The binder covers a largely helical surface of the 5'-deoxynucleotidase HDDC2, where hydrophobic side chains lie among many acidic ones. All structures and binding effects described here are computed, not measured.

Target sequence: MMYVFLMHVISLRCIKLALVHDMAECIVGDIAPADNISKEEKHRQEKDAMKHLSSLLPDDMKKEVYELWEEYEHQASAEAKFVKELDQCEMILQALEYEELEKRPGRLQDFYDSTAGKFKHPEIVQLVSAIYEERESNMASQGSSSQL

Starting minibinder, 76 residues: MLRAIFRRLFFLLLLVALIFRRISAAGDDDDDDNDDDDRDSPAEAAELLRRIRRASRRRPRVPEEYLRRRFDRRNR

Backbone model:
Amino acid sequence: MMYVFLMHVISLRCIKLALVHDMAECIVGDIAPADNISKEEKHRQEKDAMKHLSSLLPDDMKKEVYELWEEYEHQASAEAKFVKELDQCEMILQALEYEELEKRPGRLQDFYDSTAGKFKHPEIVQLVSAIYEERESNMASQGSSSQL
Amino acid sequence: MLRAIFRRLFFLLLLVALIFRRISAAGDDDDDDNDDDDRDSPAEAAELLRRIRRASRRRPRVPEEYLRRRFDRRNR
């Protein structure tokens, strides 16, 4: 019984972390879409966006939202690390979708290379393994077609 | 831009909720043993992936350039 209650609390924290992080990134993307922004400038813009967003909230929600954003940015908890792993899992899933749509398996290998070894949570590893298996099947089918 | 933002948030929320639903179900023994066969981790992960991919295909895709930009921003 205690495991079910703790899992619901942890699940809610992960959802909050994902929402807060994605909101800040979306705001910065609208304000400064250029690719030549330094890491320090990107962090400063995200921080300013979060200060503005939280100022629209009641005081108790303002504190919670900003603290969640900082927790994610610093990777300060198991929940923040899980959300980052899930975000990277979603990114390689979209890469798989583009490879299949364009019938060019293997084209986006750098997405997979960049995230290799970064998946540690057992549930995410299983999703990632399923993505890899489908991708390997796609690449094997393409290789078989072109062997002649 | 706003459509791409909503798509990413919705997809991420679905992934998180479905993953935590599996975690909650694994800790819940009040369901009988017959449900455990449908919830085995490798088969459940593959089925969840198929459902997410089917839902994702019904929605407009962001251009690959936006996926590339997101990749660069998040992996820095």

Each variant is made from the current lead, the best design so far. Substitutions always refer to the binder.

## Phe20Leu

Following Phe20Leu in helix 1, the complex shows improved predicted binding. Phenylalanine rests on target Ser11; leucine keeps that contact and adds Cys14 and Phe82, suggesting that a smaller, branched side chain fits better. This variant becomes the lead.

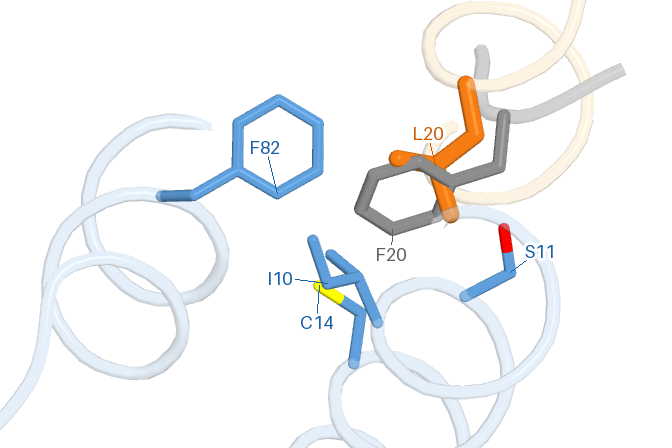
Phe20Leu (old side chain gray, new orange) with target Ile10, Ser11, Cys14 and Phe82 (blue). Throughout, dashed lines are the polar contacts of just the one model drawn; some don't hold up in repeat predictions, and the text doesn't count them.

## Val16Ile, Ile19Val and Asp38Glu

The predicted affinity of this variant comes out about even with the lead's. Position 16 trades target Cys14 for Val83, position 19 keeps target Phe82 and Leu86, and position 38 has no stable partner either way. The lead stays.

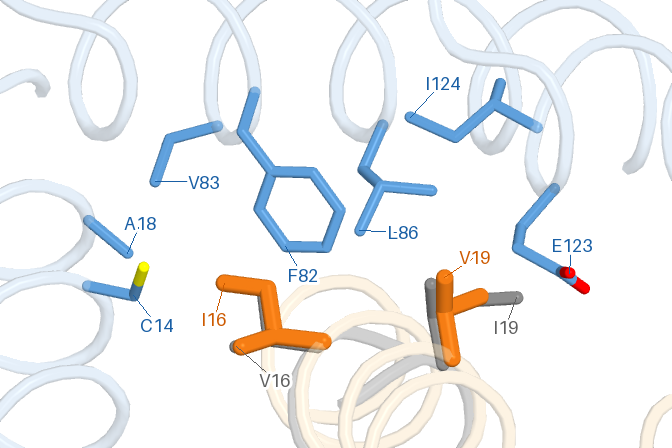
Val16Ile and Ile19Val near target Cys14, Phe82, Val83 and Leu86.

## Phe11Leu

In the Phe11Leu variant, modelled recognition is essentially unchanged. Phenylalanine only grazes target Glu90, whereas leucine lies against Glu90, Leu93 and Gln94. The extra contact brings no evident benefit, and leucine is not adopted.

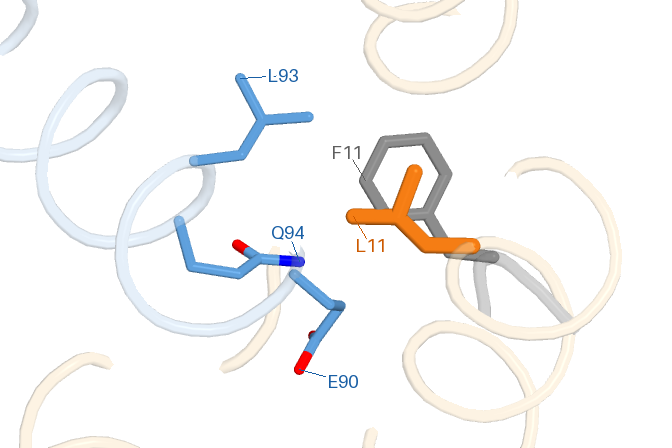
Phe11Leu beside target Glu90, Leu93 and Gln94.

## Phe11Gln, Asp38Glu and Ser56Arg

Versus the current lead, this variant is predicted to bind far better. Where serine had no lasting contact, Arg56 in helix 3 forms salt bridges with target Glu90 and Glu97 and leans on Leu93. Gln11 settles against target Glu90, while binder Glu38 remains unengaged. A long cationic side chain plausibly suits this acidic patch, though this variant alone cannot apportion credit. All three substitutions carry forward.

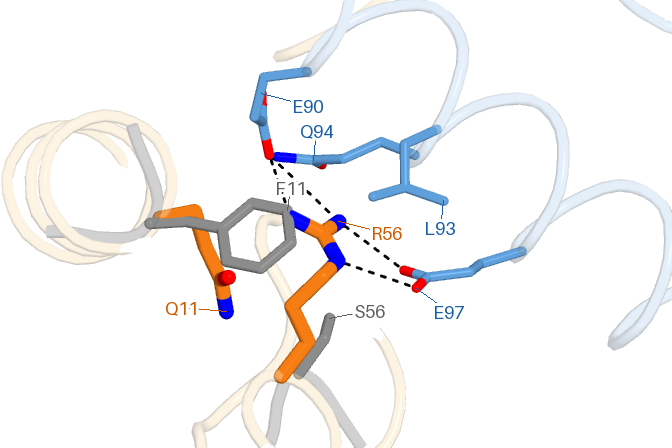
Ser56Arg and Phe11Gln with target Glu90, Leu93, Gln94 and Glu97.

## Arg22Ala

Computed for Arg22Ala: much weaker binding. Arginine in helix 1 makes a salt bridge to target Glu123 and a hydrogen bond to Gln126. Alanine can make neither, which probably explains the loss.

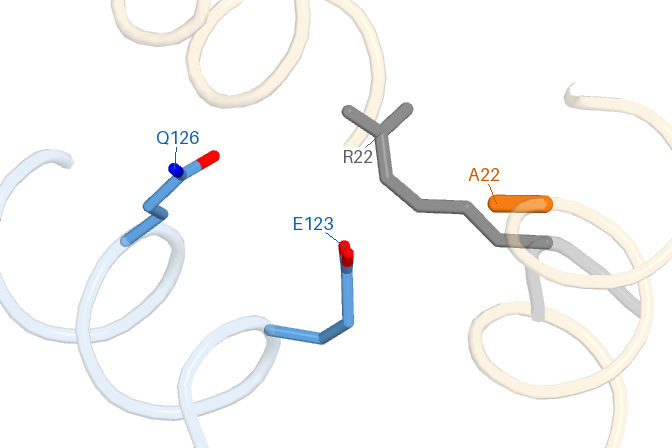
Arg22Ala opposite target Glu123 and Gln126.

## Arg8Lys

The verdict on Arg8Lys is reduced predicted binding. Arginine pairs with target Asp22, Asp87 and Glu90 and hydrogen-bonds to the Asp87 backbone. Lysine retains both aspartates but loses Glu90 and the backbone bond. Charge alone seems insufficient where a broad guanidinium group can serve several acceptors.

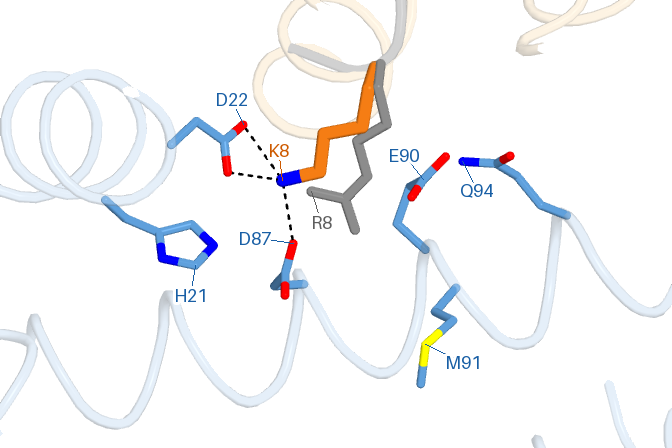
Arg8Lys among target Asp22, Asp87 and Glu90.

## Leu15Lys, Ala45Ile and Arg76Thr

Following these substitutions, predicted binding is severely impaired. In the lead, Leu15 contacts target Leu86, Cys89 and Glu90, Ala45 meets target Gln126, and Arg76 meets target Pro33. The variant cannot be placed reliably, so its contacts are unknown. Burying lysine's charge is one possible cause.

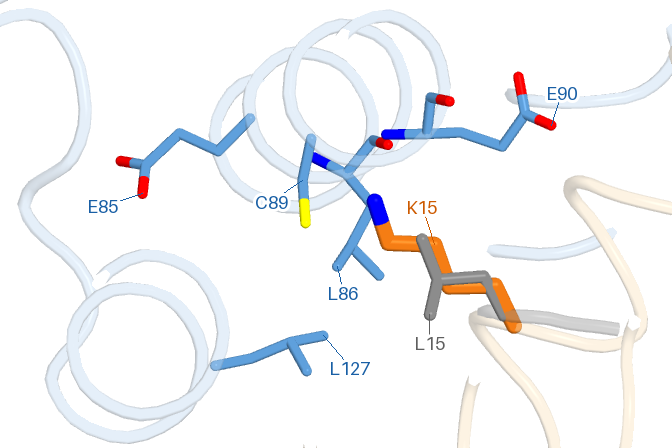
Leu15Lys, overlaid on the lead's pose, with target Leu86, Cys89 and Glu90.

## Leu12Gln

The computed affinity of Leu12Gln comes out far behind the lead's. Leucine in helix 1 sits against target Ala18, Leu86 and Asp87; glutamine touches Asp22 and Asp87, abandoning both nonpolar partners. A polar amide appears ill suited here, and binder Arg8 also loses its backbone hydrogen bond.

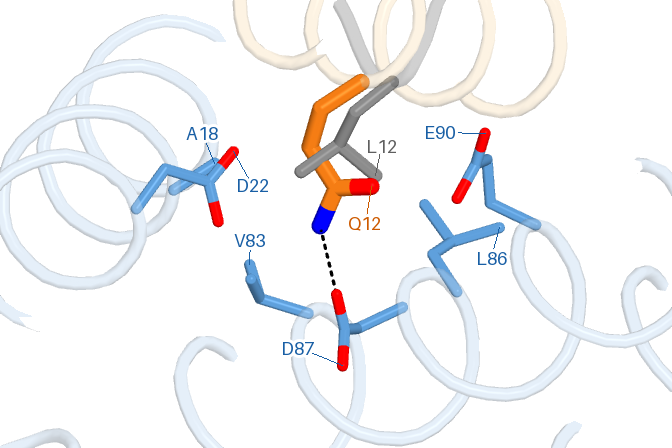
Leu12Gln with target Ala18, Asp22, Leu86 and Asp87.

## Arg56Asn

In the Arg56Asn variant, modelled recognition is much poorer. A hydrogen bond to target Glu97 replaces the salt bridges to Glu90 and Glu97 and the contact with Leu93. This isolates position 56 and suggests that arginine's reach and charge contributed to the earlier gain.

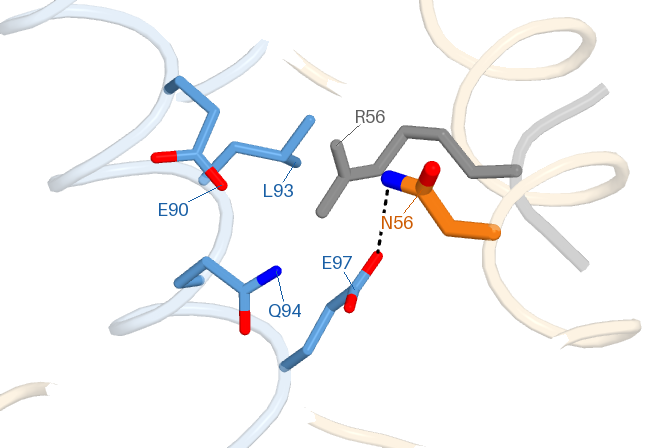
Arg56Asn facing target Glu90, Leu93 and Glu97.

## Ile52Trp and Arg53Tyr

Versus the current lead, this helix 3 variant is expected to bind far worse. In the lead, Ile52 rests on target Leu127, while Arg53 touches target Leu93 and pairs with Glu97, Glu100 and Glu134. No dependable model of the new complex emerges. Added bulk, lost charge or both could be responsible.

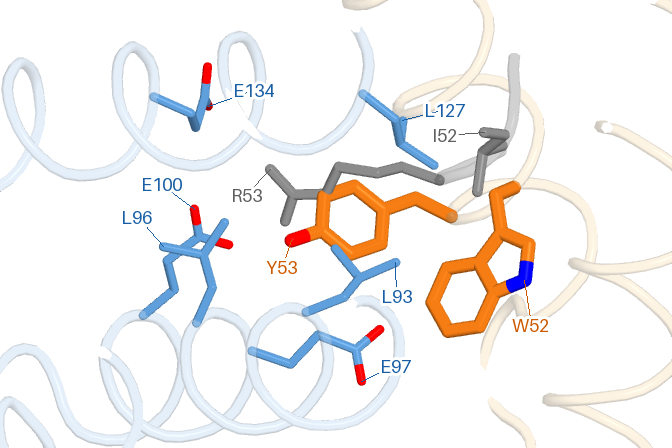
Ile52Trp and Arg53Tyr with target Leu93, Glu97, Glu100, Leu127 and Glu134.

## Leu15Met

Computed for Leu15Met: weaker binding. Methionine keeps target Cys89 and Glu90 but loses Leu86. Both side chains are hydrophobic, so leucine's branched shape may make the difference.

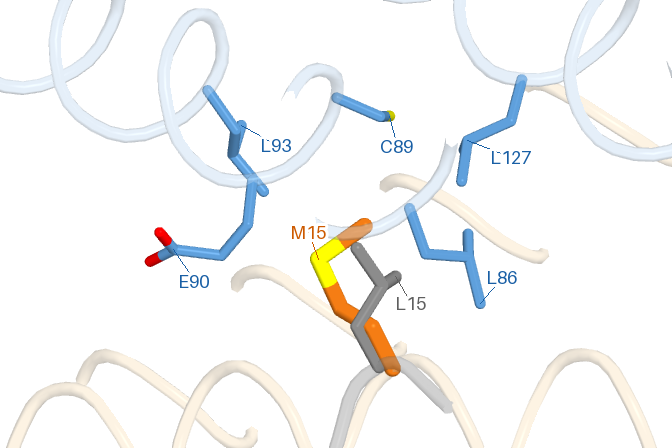
Leu15Met near target Leu86, Cys89 and Glu90.

## Leu20Met and Tyr66Met

The verdict on this pair is reduced predicted binding. Met20 keeps target Ser11 and Phe82 but exchanges Cys14 for Ile10. In helix 4, position 66 loses its faint contact with target Cys26. Binder Arg8 also gives up its bonds to target Glu90 and the Asp87 backbone. Neither substitution can be blamed individually.

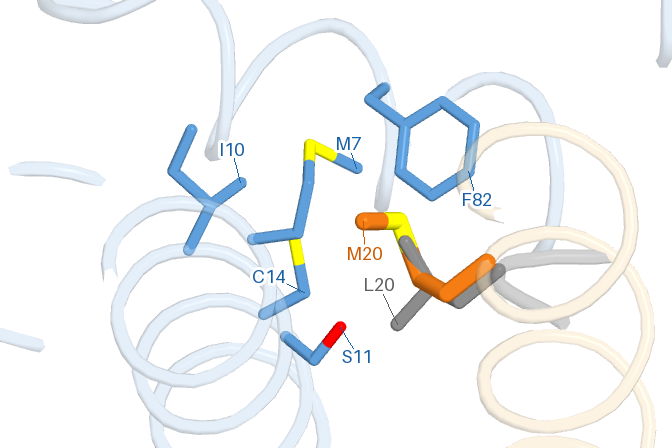
Leu20Met with target Ile10, Ser11, Cys14 and Phe82.

## Ile19Val and Val62Pro

Following these substitutions, the complex shows improved predicted binding. Val19 still meets target Phe82 and Leu86, and Pro62 preserves both the contact with target Gln94 and a backbone hydrogen bond to Tyr98. These unchanged contacts do not explain the gain. Proline may stiffen its loop, where binder Arg61 gains a salt bridge to target Glu97, but its effect is not isolated. Both substitutions carry forward.

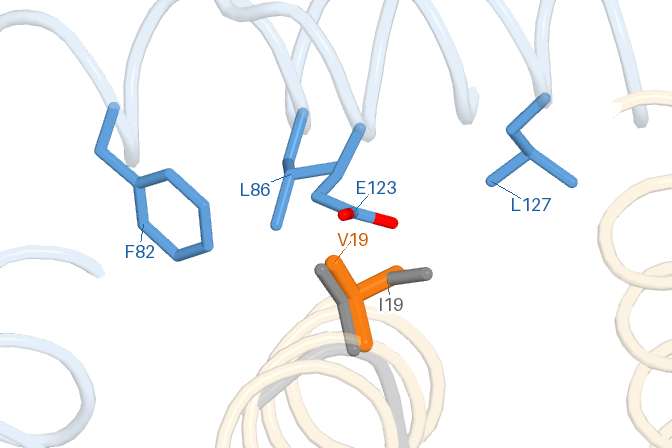
Ile19Val beside target Phe82, Leu86, Glu123 and Leu127.

## Arg22Gly and Arg53Asn

The computed affinity of this variant comes out behind the new lead's. Arg22 now only brushes target Glu123, and glycine has no stable partner. Asn53 merely grazes target Leu93 and Glu134, forfeiting the salt bridges to Glu97, Glu100 and Glu134. That loss is a plausible cause, although glycine could also loosen helix 1.

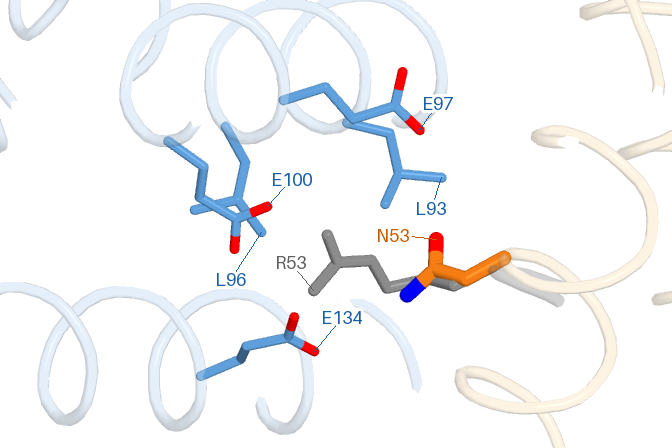
Arg53Asn facing target Leu93, Glu97, Glu100 and Glu134.

## Ser41Arg

In the Ser41Arg variant, modelled recognition is about the same. Serine in helix 3 scarcely reaches target Gln126; arginine lies against it and pairs with Glu123. The salt bridge may only repay the cost of shedding water and ordering a long side chain. The lead stays.

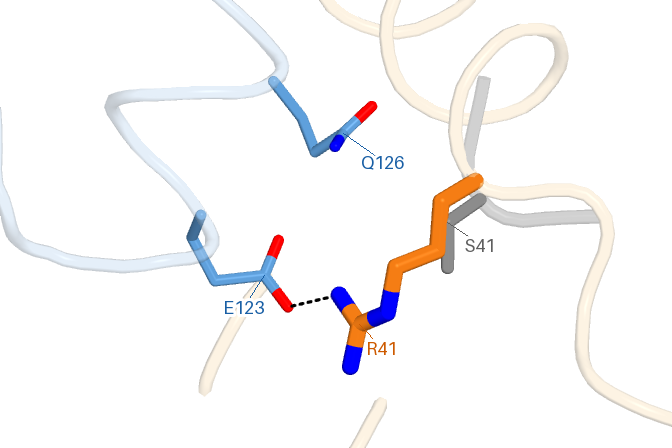
Ser41Arg near target Glu123 and Gln126.

## Arg8His, Pro62Val and Arg70Trp

Versus the current lead, this variant is predicted to bind far worse. His8 replaces arginine's network with a hydrogen bond to target Asp87. Trp70 in helix 4 trades salt bridges with target Asp22 and Glu25 for packing against Asp87, Glu90 and Met91. Position 62 keeps its contacts. Withdrawing positive charge from this acidic region is the likeliest explanation.

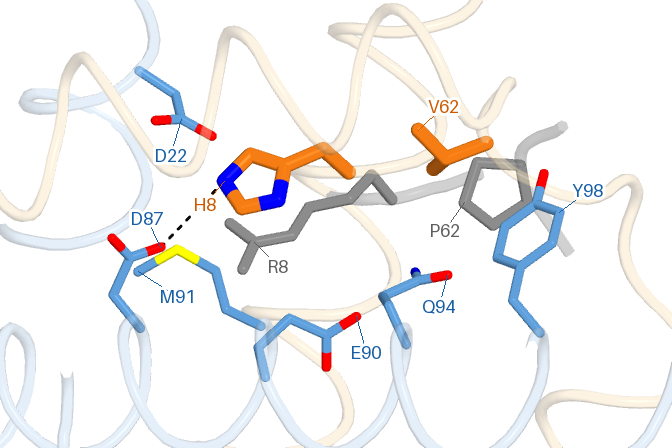
Arg8His and Pro62Val with target Asp22, Asp87, Glu90, Gln94 and Tyr98.

## Arg22Asn, Ser41Asn and Pro63Val

Computed for this combination: much weaker binding. Position 22 still brushes target Glu123, while positions 41 and 63 lose marginal contacts with target Gln126 and Tyr98, respectively. Such small changes hardly explain the result. The effect may be indirect, since binder Arg8 again parts from target Glu90 and the Asp87 backbone.

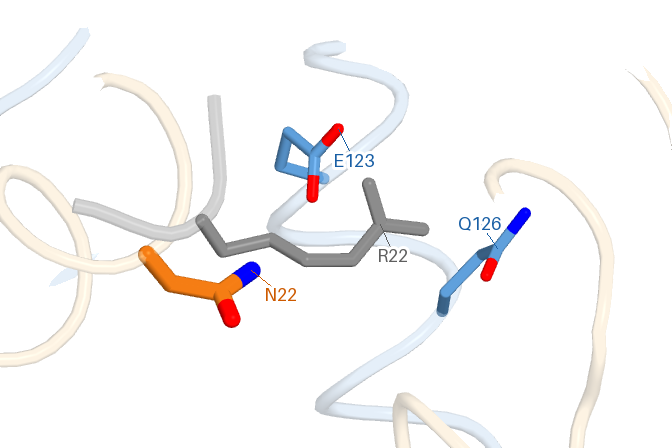
Arg22Asn opposite target Glu123 and Gln126.

## Ile5Asp, Pro62Asp and Arg68Tyr

The verdict on these substitutions is greatly reduced predicted binding. Asp5 keeps target Cys26 but loses Met23. Asp62 loses the hydrogen bond to target Tyr98 and scarcely meets Gln94. Tyr68 stays on target Phe111 without the salt bridge to Asp110. Together they make the binder more negative, which probably suits this acidic surface poorly.

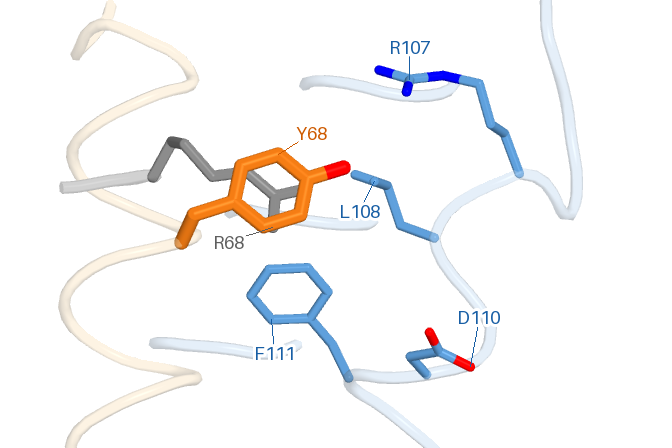
Arg68Tyr with target Arg107, Leu108, Asp110 and Phe111.

## The resulting design

The best design overall is the Ile19Val and Val62Pro variant, which also carries Phe11Gln, Phe20Leu, Asp38Glu and Ser56Arg. It is predicted to bind far better than the starting minibinder.

Final sequence: MLRAIFRRLFQLLLLVALVLRRISAAGDDDDDDNDDDERDSPAEAAELLRRIRRARRRRPRPPEEYLRRRFDRRNR

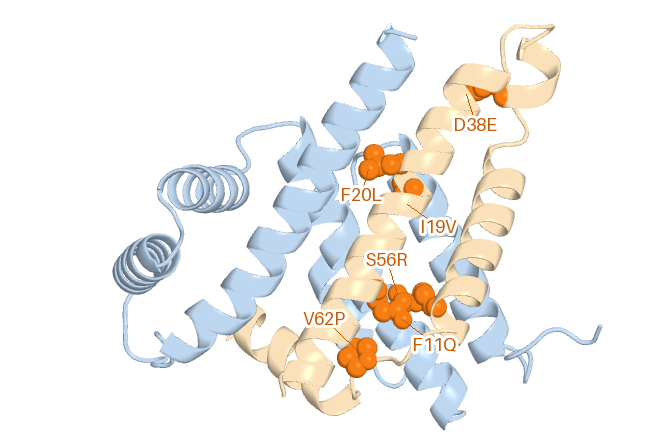
The final complex, with the target pale blue, the binder pale orange and the substituted side chains as orange spheres.

The predictions favor branched aliphatic side chains along binder helix 1, notably leucine at positions 12, 15 and 20, facing the patch around target Cys14, Ala18, Phe82 and Leu86. They also favor arginine where it can span several carboxylates: position 8 against target Asp22, Asp87 and Glu90, and position 56 against target Glu90 and Glu97. Binder Arg22 appears worth keeping despite its faint final contact, as do Arg53, Arg68, Arg70 and Pro62, although their support comes only from combined substitutions.

Binder positions 11, 38 and 41 appear more tolerant. The predictions disfavor polar residues on the hydrophobic face, methionine in place of its leucines, and shorter or neutral replacements for the bridging arginines.